The target is a BTB domain-containing protein from Endopterygota.

Target sequence: MSSQHYCLRWNNYQDNMTSVFHELLQTEAFVDVTLACNDVSLKAHKVVLSACSSYFQKLLMENPCKHPTIIMPQDVCFGDLKFIIDFVYKGEIDVSQAELELSGPE

Starting nanobody, numbered sequentially like the target: QVQLVESGGGLVQPGGSLRLSCAASGFTSNRYIINWYRQVPGQGLEWVTSILLFFTPQYADSVKGRFTVSRDNPKSTVSLQMNSLKPEDTGVYYCMALNLGPRPSYHWGQGTQVTVSS

Computed backbone of the complex, before any changes:
């Protein structure tokens, strides 16, 4: 037996990665892209936006700049952008059982 | 006031296609994720797909490759293209808008019936 190969698996790897990326967003650590809304902006990570959006992936790959600024459409205000990006980094939303009940006749 | 109205449901043979629409009105922001859910007879509510501005849509494993969700921003509509339909896709399809703000809120449409049978 000349050699053996081992594969170590980190339990909860995806949850840990998601949590860490969300923290890096909040602290603006390692940010490399700016999303601008009118006179305010939000800094984020190219790799996260590209993983979650083929639109951003294509845009960022076609414009290789160290820290690009992406101008958001005029009807996207900073408040909306902030909540959208926060949700995207978390990858989930917590919905109570009451919110899952149907409101229609059924 | 946020309102959602689904349309496009009907009867279709297995292997057929339908296109559902969710007409949304009364939105005062762009921070809504639009979802499709379905109520299958004898089962609970099942998530089908979600769409969020600028981001890649997400699909349940049971519909991946067969269903495509899309957004028509000028018309404030979200469409669900359903191809290769199966009898197990039968149910009432609801759209739901979830506000991603600090206090999430949601709004349901009244639903549209989809029946897949020979």
């Amino acid at each position: 037996m000349s050699s053996q190969h081992y594969c170590l698996r980190w339990n909860n790897y995806q949850d840990n990665m998601t949590s860490v990326f969300h923290e890096l967003l909040q602290t603006e650590a390692f940010v490399d892209v700016t999303l601008a809304c009118n006179d305010v902006s939000l800094k984020a990570h190219k790799v996260v936006l590209s993983a979650c959006s083929s639109y951003f992936q294509k845009l960022l790959m076609e414009n290789p700049c160290k820290h690009p600024t992406i101008i958001m459409p005029q009807d996207v205000c900073f408040g909306d952008l902030k909540f959208i990006i926060d949700f995207v980094y978390k990858g989930e939303i917590d919905v109570s059982q009451a919110e899952l009940e149907l409101s229609g006749p059924e | 006031q946020v309102q959602l109205v689904e349309s496009g449901g009907g009867l279709v043979q297995p292997g057929g296609s339908l296109r559902l629409s969710c007409a949304a009105s009364g939105f005062t922001s762009n921070r809504y994720i639009i979802n499709w859910y379905r109520q299958v007879p004898g089962q609970g509510l099942e998530w089908v797909t979600s769409i969020l501005l600028f981001f890649t849509p997400q699909y349940a494993d049971s519909v991946k490759g067969r269903f495509t969700v899309s957004r028509d921003n000028p018309k404030s509509t979200v469409s669900l293209q359903m191809n290769s339909l199966k009898p197990e896709d039968t149910g009432v399809y609801y759209c739901m808008a979830l506000n991603l703000g600090p206090r999430p809120s949601y709004h349901w449409g009244q639903g549209t019936q989809v029946t897949v049978s020979s």

All structures and effects on binding here are computed, and none has been tested by experiment.

## Mutant 1

Is predicted binding to the target enhanced by the binder edits Asn30→Ser/Gln58→Asn?

Result: No, it is essentially unaltered, and the starting design remains the incumbent. In CDR1, Asn30 hydrogen-bonds to the backbone of target Asp75 and, through its own backbone, to target Asp80. Serine bonds only to Asp80, which may be enough. Position 58 makes no lasting contact in either form.

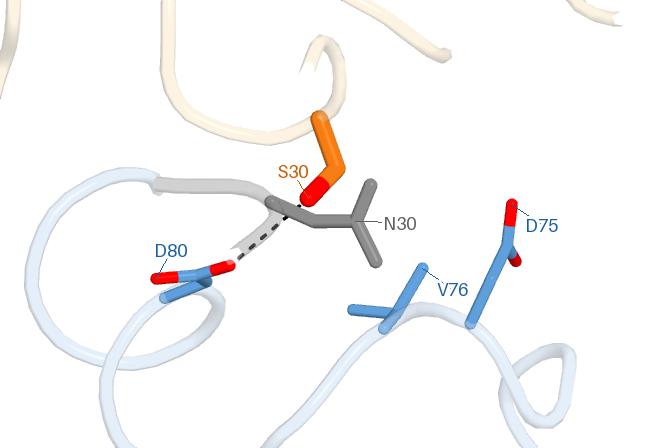
Asn30→Ser beside target Asp75, Val76 and Asp80, with the old side chain gray, the new one orange and target residues blue. In every panel, a dashed line is a polar contact in that particular model; the text counts only contacts that most of the models share.

## Mutant 2

True or false: with Ser29→His/Ser105→Asp, the binder is no longer predicted to bind as well as the incumbent.

Result: False; modeled binding improves, and both edits are kept. Position 29 grazes target Asp80 before and after, while Asp105 in CDR3 now brushes target Glu99. Binder Arg31 also gains packing against target Ile84, but these small changes do not clearly explain the improvement.

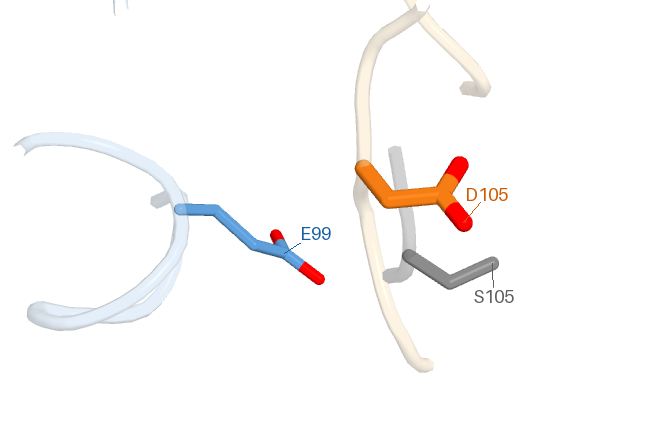
Ser105→Asp near target Glu99.

## Mutant 3

Is the Phe54→Leu/Pro104→Val mutant expected to bind less well than the incumbent?

Result: No, it is expected to bind better and becomes the incumbent. In CDR2, Leu54 keeps the backbone hydrogen bond to target Ser53 and the packing against Tyr55, Phe56 and Pro73, giving up Met72 and Val76. Val104 adds target Val95 to the Ile93 contact that proline made. Leucine may fit more comfortably, or valine may bury more nonpolar surface; the pair cannot tell us which.

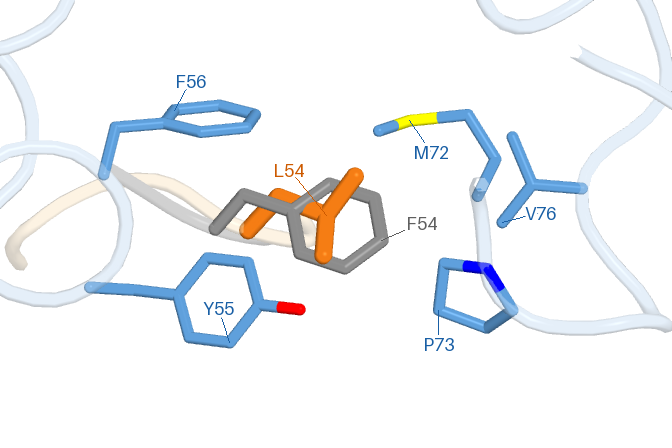
Phe54→Leu among target Tyr55, Phe56, Met72, Pro73 and Val76.

## Mutant 4

Is modeled binding enhanced by Leu53→Pro/Asn99→Ser?

Result: No, it is greatly diminished. Leu53 only skims target Val76 and Ile84, whereas proline rests against Val76. Position 99 stays at the fringe of target Ile93. Elsewhere, binder Asn30, Arg31 and Leu54 lose their links to target Asp80, Ile84 and Phe56, respectively. Proline's constrained backbone may distort CDR2, although the serine could contribute.

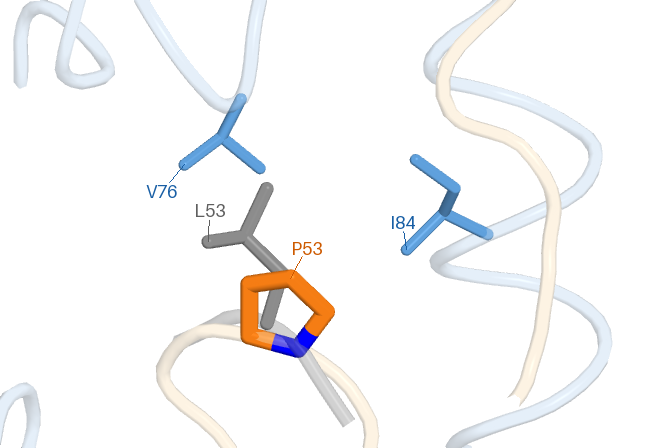
Leu53→Pro beside target Val76 and Ile84.

## Mutant 5

True or false: with Leu54→Ala/Tyr106→Ile, predicted binding falls short of the incumbent's.

Result: True, by a wide margin. Ala54 retains target Ser53 and Tyr55 but loses Phe56 and Pro73, and neighboring binder Phe55 loses target Leu49 and Ile85. Ile106 keeps tyrosine's contact with target Val95 and adds the target's Glu99, Leu100 and Ser103. Those additions apparently cannot make up for looser hydrophobic packing around CDR2.

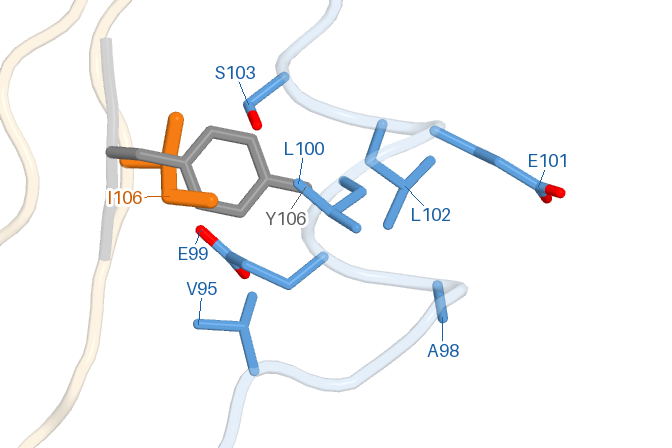
Tyr106→Ile with target Val95 and the stretch from Ala98 to Ser103.

## Mutant 6

Does Leu53→Asp/Leu54→Gln bind less well than the incumbent in the prediction?

Result: Yes, far less well. No reliable bound arrangement emerges, so the new contacts are unknown. Leu53 lay near target Val76 and Ile84, and Leu54 against target Tyr55, Phe56 and Pro73. Burying a charge and a polar amide on such an oily surface is probably costly.

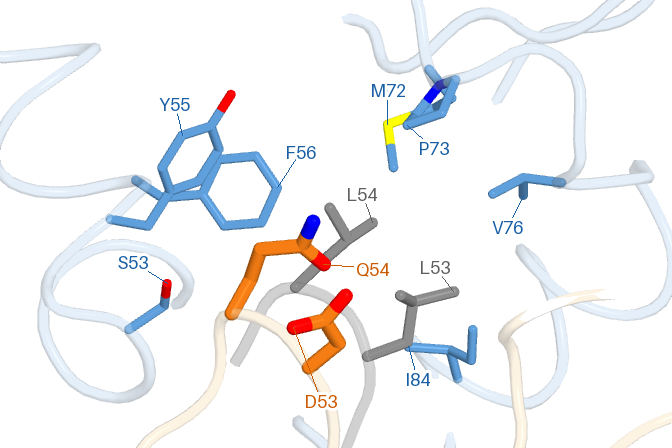
Leu53→Asp/Leu54→Gln with target Ser53, Tyr55, Phe56, Met72, Pro73, Val76 and Ile84.

## Mutant 7

Is computed binding enhanced by Ile33→Leu?

Result: Yes, it is enhanced, and Leu33 joins the incumbent. Both side chains lie against target Phe87, so this CDR1 position keeps its partner and its hydrophobic character. Moving the branch point one carbon farther from the backbone may give a better fit to the aromatic ring.

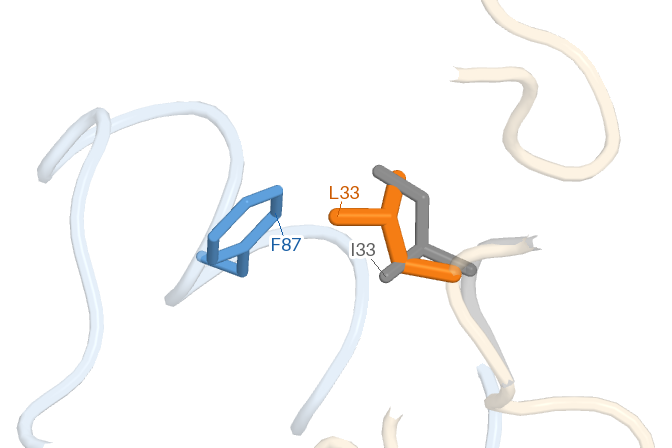
Ile33→Leu beside target Phe87.

## Mutant 8

True or false: with Leu54→Gln/Leu98→Trp, the binder is no longer expected to bind as well as the incumbent.

Result: True; expected binding is much weaker, and the binder cannot be placed with confidence. In the incumbent, Leu54 meets target Tyr55 and Phe56, while Leu98 just reaches target Ile93 and Val95. Gln54 also appears in mutant 6, suggesting that polarity is unwelcome there, but the bulky tryptophan may interfere too.

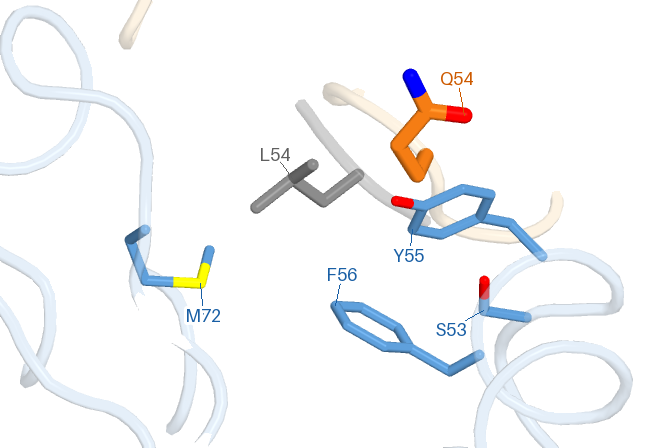
Leu54→Gln with target Ser53, Tyr55, Phe56 and Met72.

## Mutant 9

Is Thr56→Asn/Tyr106→Glu predicted to bind less well than the incumbent?

Result: No, it is predicted to bind better, and both edits carry forward. Like threonine, Asn56 pairs backbone to backbone with target Cys52 and bonds to the backbone of target Ser54. It gives up threonine's other bond to Cys52, but packs against target Cys52 and Ser53 and bonds to the Ser54 side chain. Glu106 abandons tyrosine's packing on target Val95 and Leu100. The amide plausibly suits this polar edge, though neither edit is tested alone.

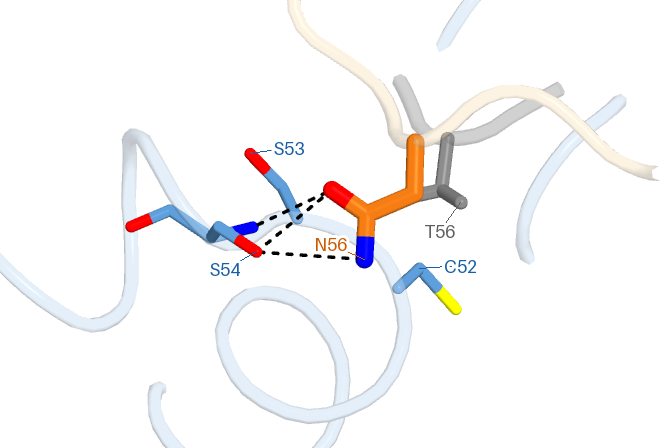
Thr56→Asn alongside target Cys52, Ser53 and Ser54.

## Mutant 10

Is predicted binding enhanced by the binder edit Leu100→Glu?

Result: No, it is sharply diminished. This CDR3 leucine covers target Ile84, Phe87 and Ile93, whereas glutamate meets only target Phe83. The binder shifts, and its Arg31, Pro102 and Val104 lose packing as well. A single edit is responsible here, probably because a carboxylate gains little for shedding water on a hydrophobic patch.

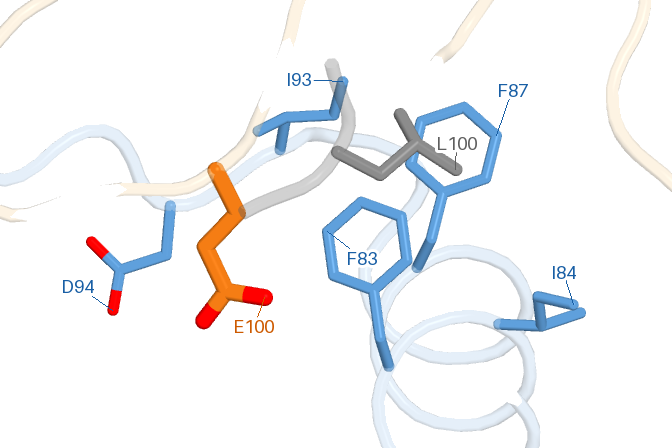
Leu100→Glu among target Phe83, Ile84, Phe87, Ile93 and Asp94.

## Mutant 11

True or false: with Phe55→Ile/Arg103→Thr, modeled binding drops below the incumbent's.

Result: True, far below. Binder Phe55 sits in a pocket lined by target Leu49, Cys52, Ser53, Phe56, Ile84, Ile85 and Val88. Isoleucine reaches only target Ile84, Phe87 and Val88, and the binder moves, its Leu33 leaving Phe87. Position 103 has no stable contact either way, so an underfilled pocket is the likelier cause.

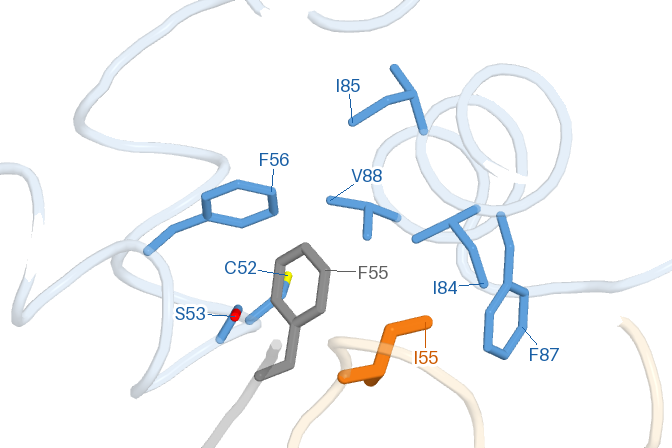
Phe55→Ile with target Cys52, Ser53, Phe56, Ile84, Ile85, Phe87 and Val88.

## Mutant 12

Is Arg31→Ser/Asn99→Ser expected to bind less well than the incumbent?

Result: Yes, less well. Arg31 forms a salt bridge with target Asp80 and lies along target Phe83 and Ile84. Short, neutral serine makes only glancing contacts, and binder Asn30 loses its bond to Asp80. Ser99 drops a faint contact with target Ile93. Losing arginine's charge and reach seems the main cost, though the edits are not separated.

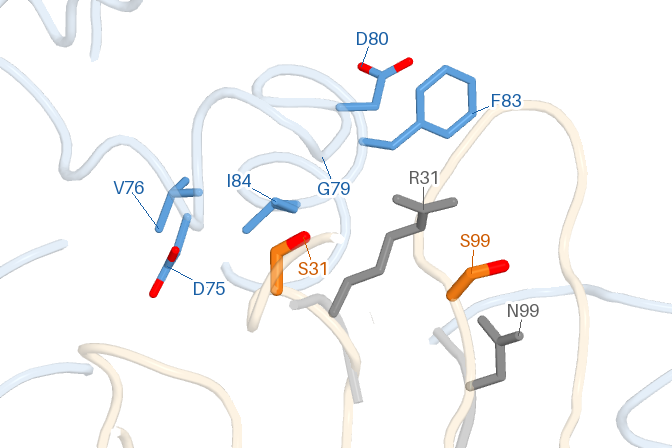
Arg31→Ser/Asn99→Ser with target Asp75, Val76, Gly79, Asp80, Phe83 and Ile84.

## Mutant 13

Is modeled binding enhanced by Leu54→Ile/Asn56→Leu?

Result: No, it is much diminished. Ile54 holds target Tyr55 but loses Phe56 and the bond to Ser53. Leu56 preserves the backbone pairing with target Cys52, but its hydrocarbon side chain cannot replace asparagine's hydrogen bonds to target Ser54. Between them, binder Phe55 loses target Leu49 and Ile85, suggesting that the loop seats poorly.

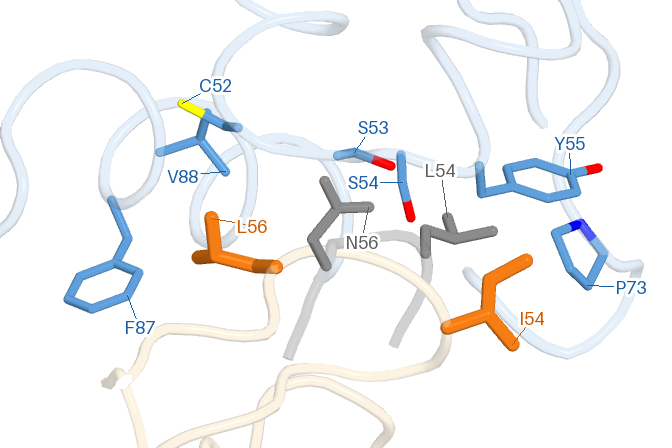
Leu54→Ile/Asn56→Leu with target Cys52 through Tyr55, Pro73, Phe87 and Val88.

## Mutant 14

True or false: with Leu54→Ile alone, the binder is no longer predicted to bind as well as the incumbent.

Result: True; predicted binding is far weaker. Ile54 keeps leucine's target partners, Ser53, Tyr55 and Phe56, and even adds Val76. Yet binder Asn30, Leu52 and Phe55 lose their links to target Asp80, Ile84 and Leu49, respectively. Branching next to the backbone, which neither leucine nor phenylalanine has, may nudge these residues out of place.

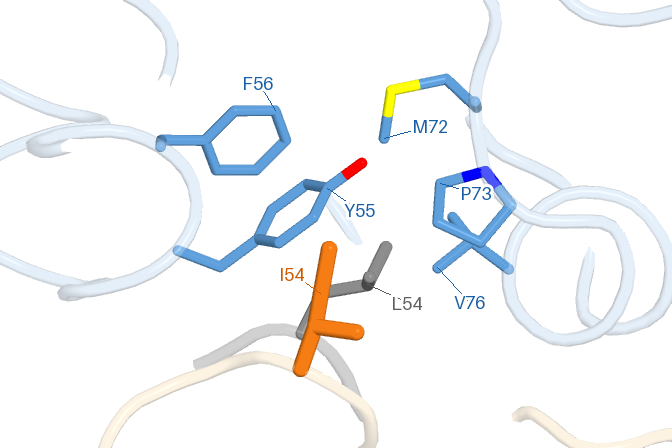
Leu54→Ile among target Tyr55, Phe56, Met72, Pro73 and Val76.

## Mutant 15

Does Leu100→Ala/Val104→Ile bind less well than the incumbent in the prediction?

Result: Yes, much less well. Ala100 touches target Phe83 instead of Ile84, Phe87 and Ile93, while Ile104 trades target Ile93 for Val95. Alanine is uncharged, so the loss hints that position 100 needs hydrophobic bulk as well as neutrality, although Ile104 may share the blame.

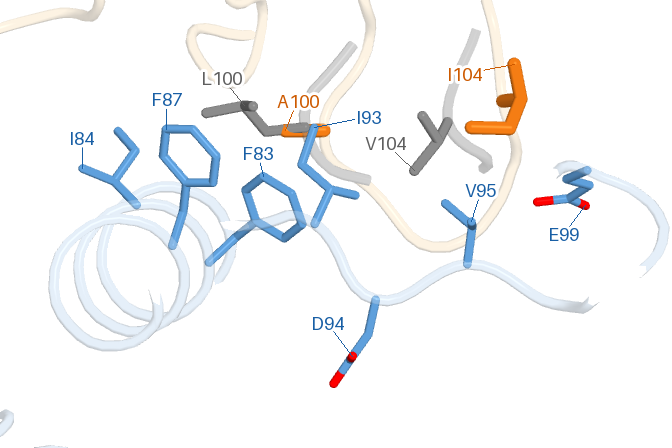
Leu100→Ala/Val104→Ile with target Phe83, Ile84, Phe87, Ile93, Asp94, Val95 and Glu99.

## Mutant 16

Is computed binding enhanced by Leu100→Ala/Pro102→Ser?

Result: No, it falls steeply. Ala100 again leaves leucine's patch and now merely grazes target Phe83. Ser102 loses proline's packing on that ring, and binder Val104 lets go of target Ile93. Together the edits appear to strip CDR3 of its nonpolar grip.

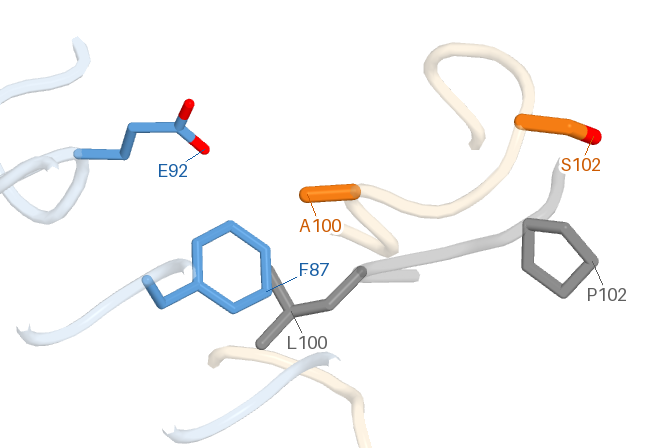
Leu100→Ala/Pro102→Ser near target Phe87 and Glu92, with the old binder superimposed on the new pose.

## Mutant 17

True or false: with Leu100→Lys/Arg103→Tyr, expected binding is weaker than the incumbent's.

Result: True, far weaker. Lys100 exchanges leucine's partners for target Phe83, and binder Pro102 and Val104 lose their packing. Tyr103, like arginine, finds no steady partner. Considering glutamate and alanine too, the patch seems to need a sizable nonpolar side chain, with neither charge a substitute.

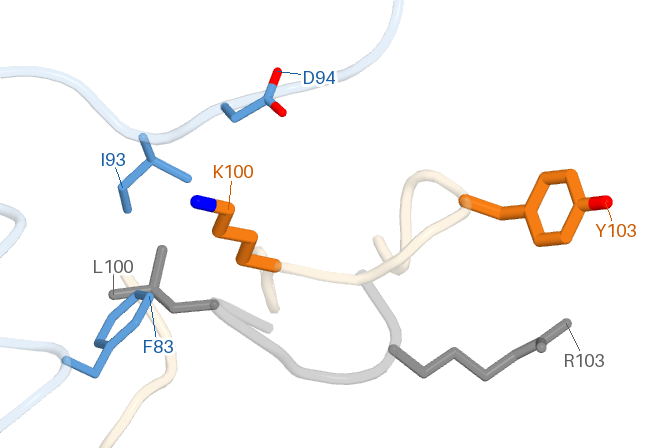
Leu100→Lys/Arg103→Tyr near target Phe83, Ile93 and Asp94, with the old binder superimposed on the new pose.

## Mutant 18

Is Gly101→Ala predicted to bind less well than the incumbent?

Result: Yes, by a large margin. Glycine hardly meets target Phe83; alanine packs against it, while binder Pro102 ceases to. The added methyl may displace the proline, or CDR3 may need a backbone turn that glycine adopts more easily. The contacts alone do not explain so large a loss.

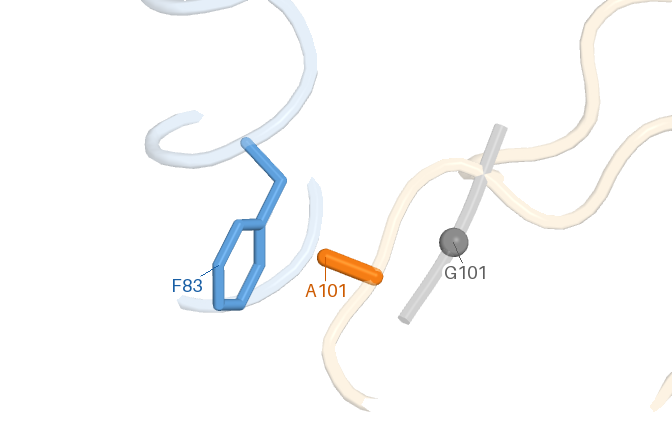
Gly101→Ala beside target Phe83.

## Mutant 19

Is predicted binding enhanced by Phe55→Leu/Pro102→Lys?

Result: No, it is severely diminished. Like isoleucine earlier, Leu55 reaches only target Ile84, Phe87 and Val88, and the binder shifts. Lys102 gives up target Phe83 for a faint contact with target Ser96. Either edit could hurt, but the recurring pattern suggests that the pocket prefers phenylalanine's large, flat ring.

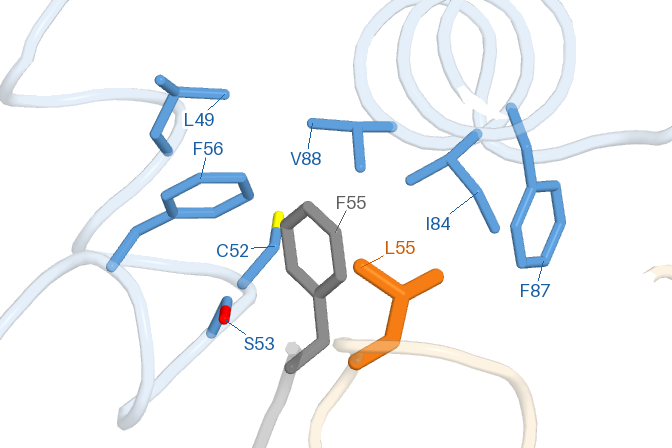
Phe55→Leu with target Leu49, Cys52, Ser53, Phe56, Ile84, Phe87 and Val88.

## What the predictions favor

The best design is mutant 9, carrying Ser29→His/Ile33→Leu/Phe54→Leu/Thr56→Asn/Pro104→Val/Ser105→Asp/Tyr106→Glu. It is predicted to bind far better than the start, with a confidently modeled interface.

Final sequence: QVQLVESGGGLVQPGGSLRLSCAASGFTHNRYLINWYRQVPGQGLEWVTSILLLFNPQYADSVKGRFTVSRDNPKSTVSLQMNSLKPEDTGVYYCMALNLGPRVDEHWGQGTQVTVSS

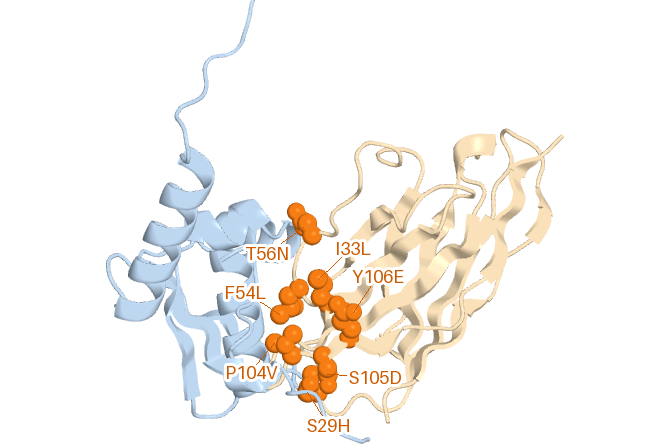
The final complex, with the target pale blue, the binder pale orange and side chains that differ from the start as orange spheres.

The predictions favor a closely fitted hydrophobic center. In CDR2, that means aromatic Phe55 in the pocket around target Leu49, Phe56 and Ile85, and leucine at 54 against target Tyr55 and Phe56. Binder Leu33, Leu52 and Leu100 gather around target Phe87, with Leu100 also covering target Ile84 and Ile93. CDR3 fares best with glycine at 101, proline at 102 against target Phe83, and valine at 104 against target Ile93.

At the rim, they favor polar partners: long, positive Arg31 for target Asp80, a small hydrogen-bonding residue at 30, and Asn56 for target Cys52 through Ser54.

They disfavor charged or tiny residues at binder position 100, aliphatic replacements at 55, and isoleucine at 54. Paired edits also cast doubt on alanine or glutamine at 54 and proline or aspartate at 53. Extra peripheral contacts appear to be a poor trade whenever the central packing loosens.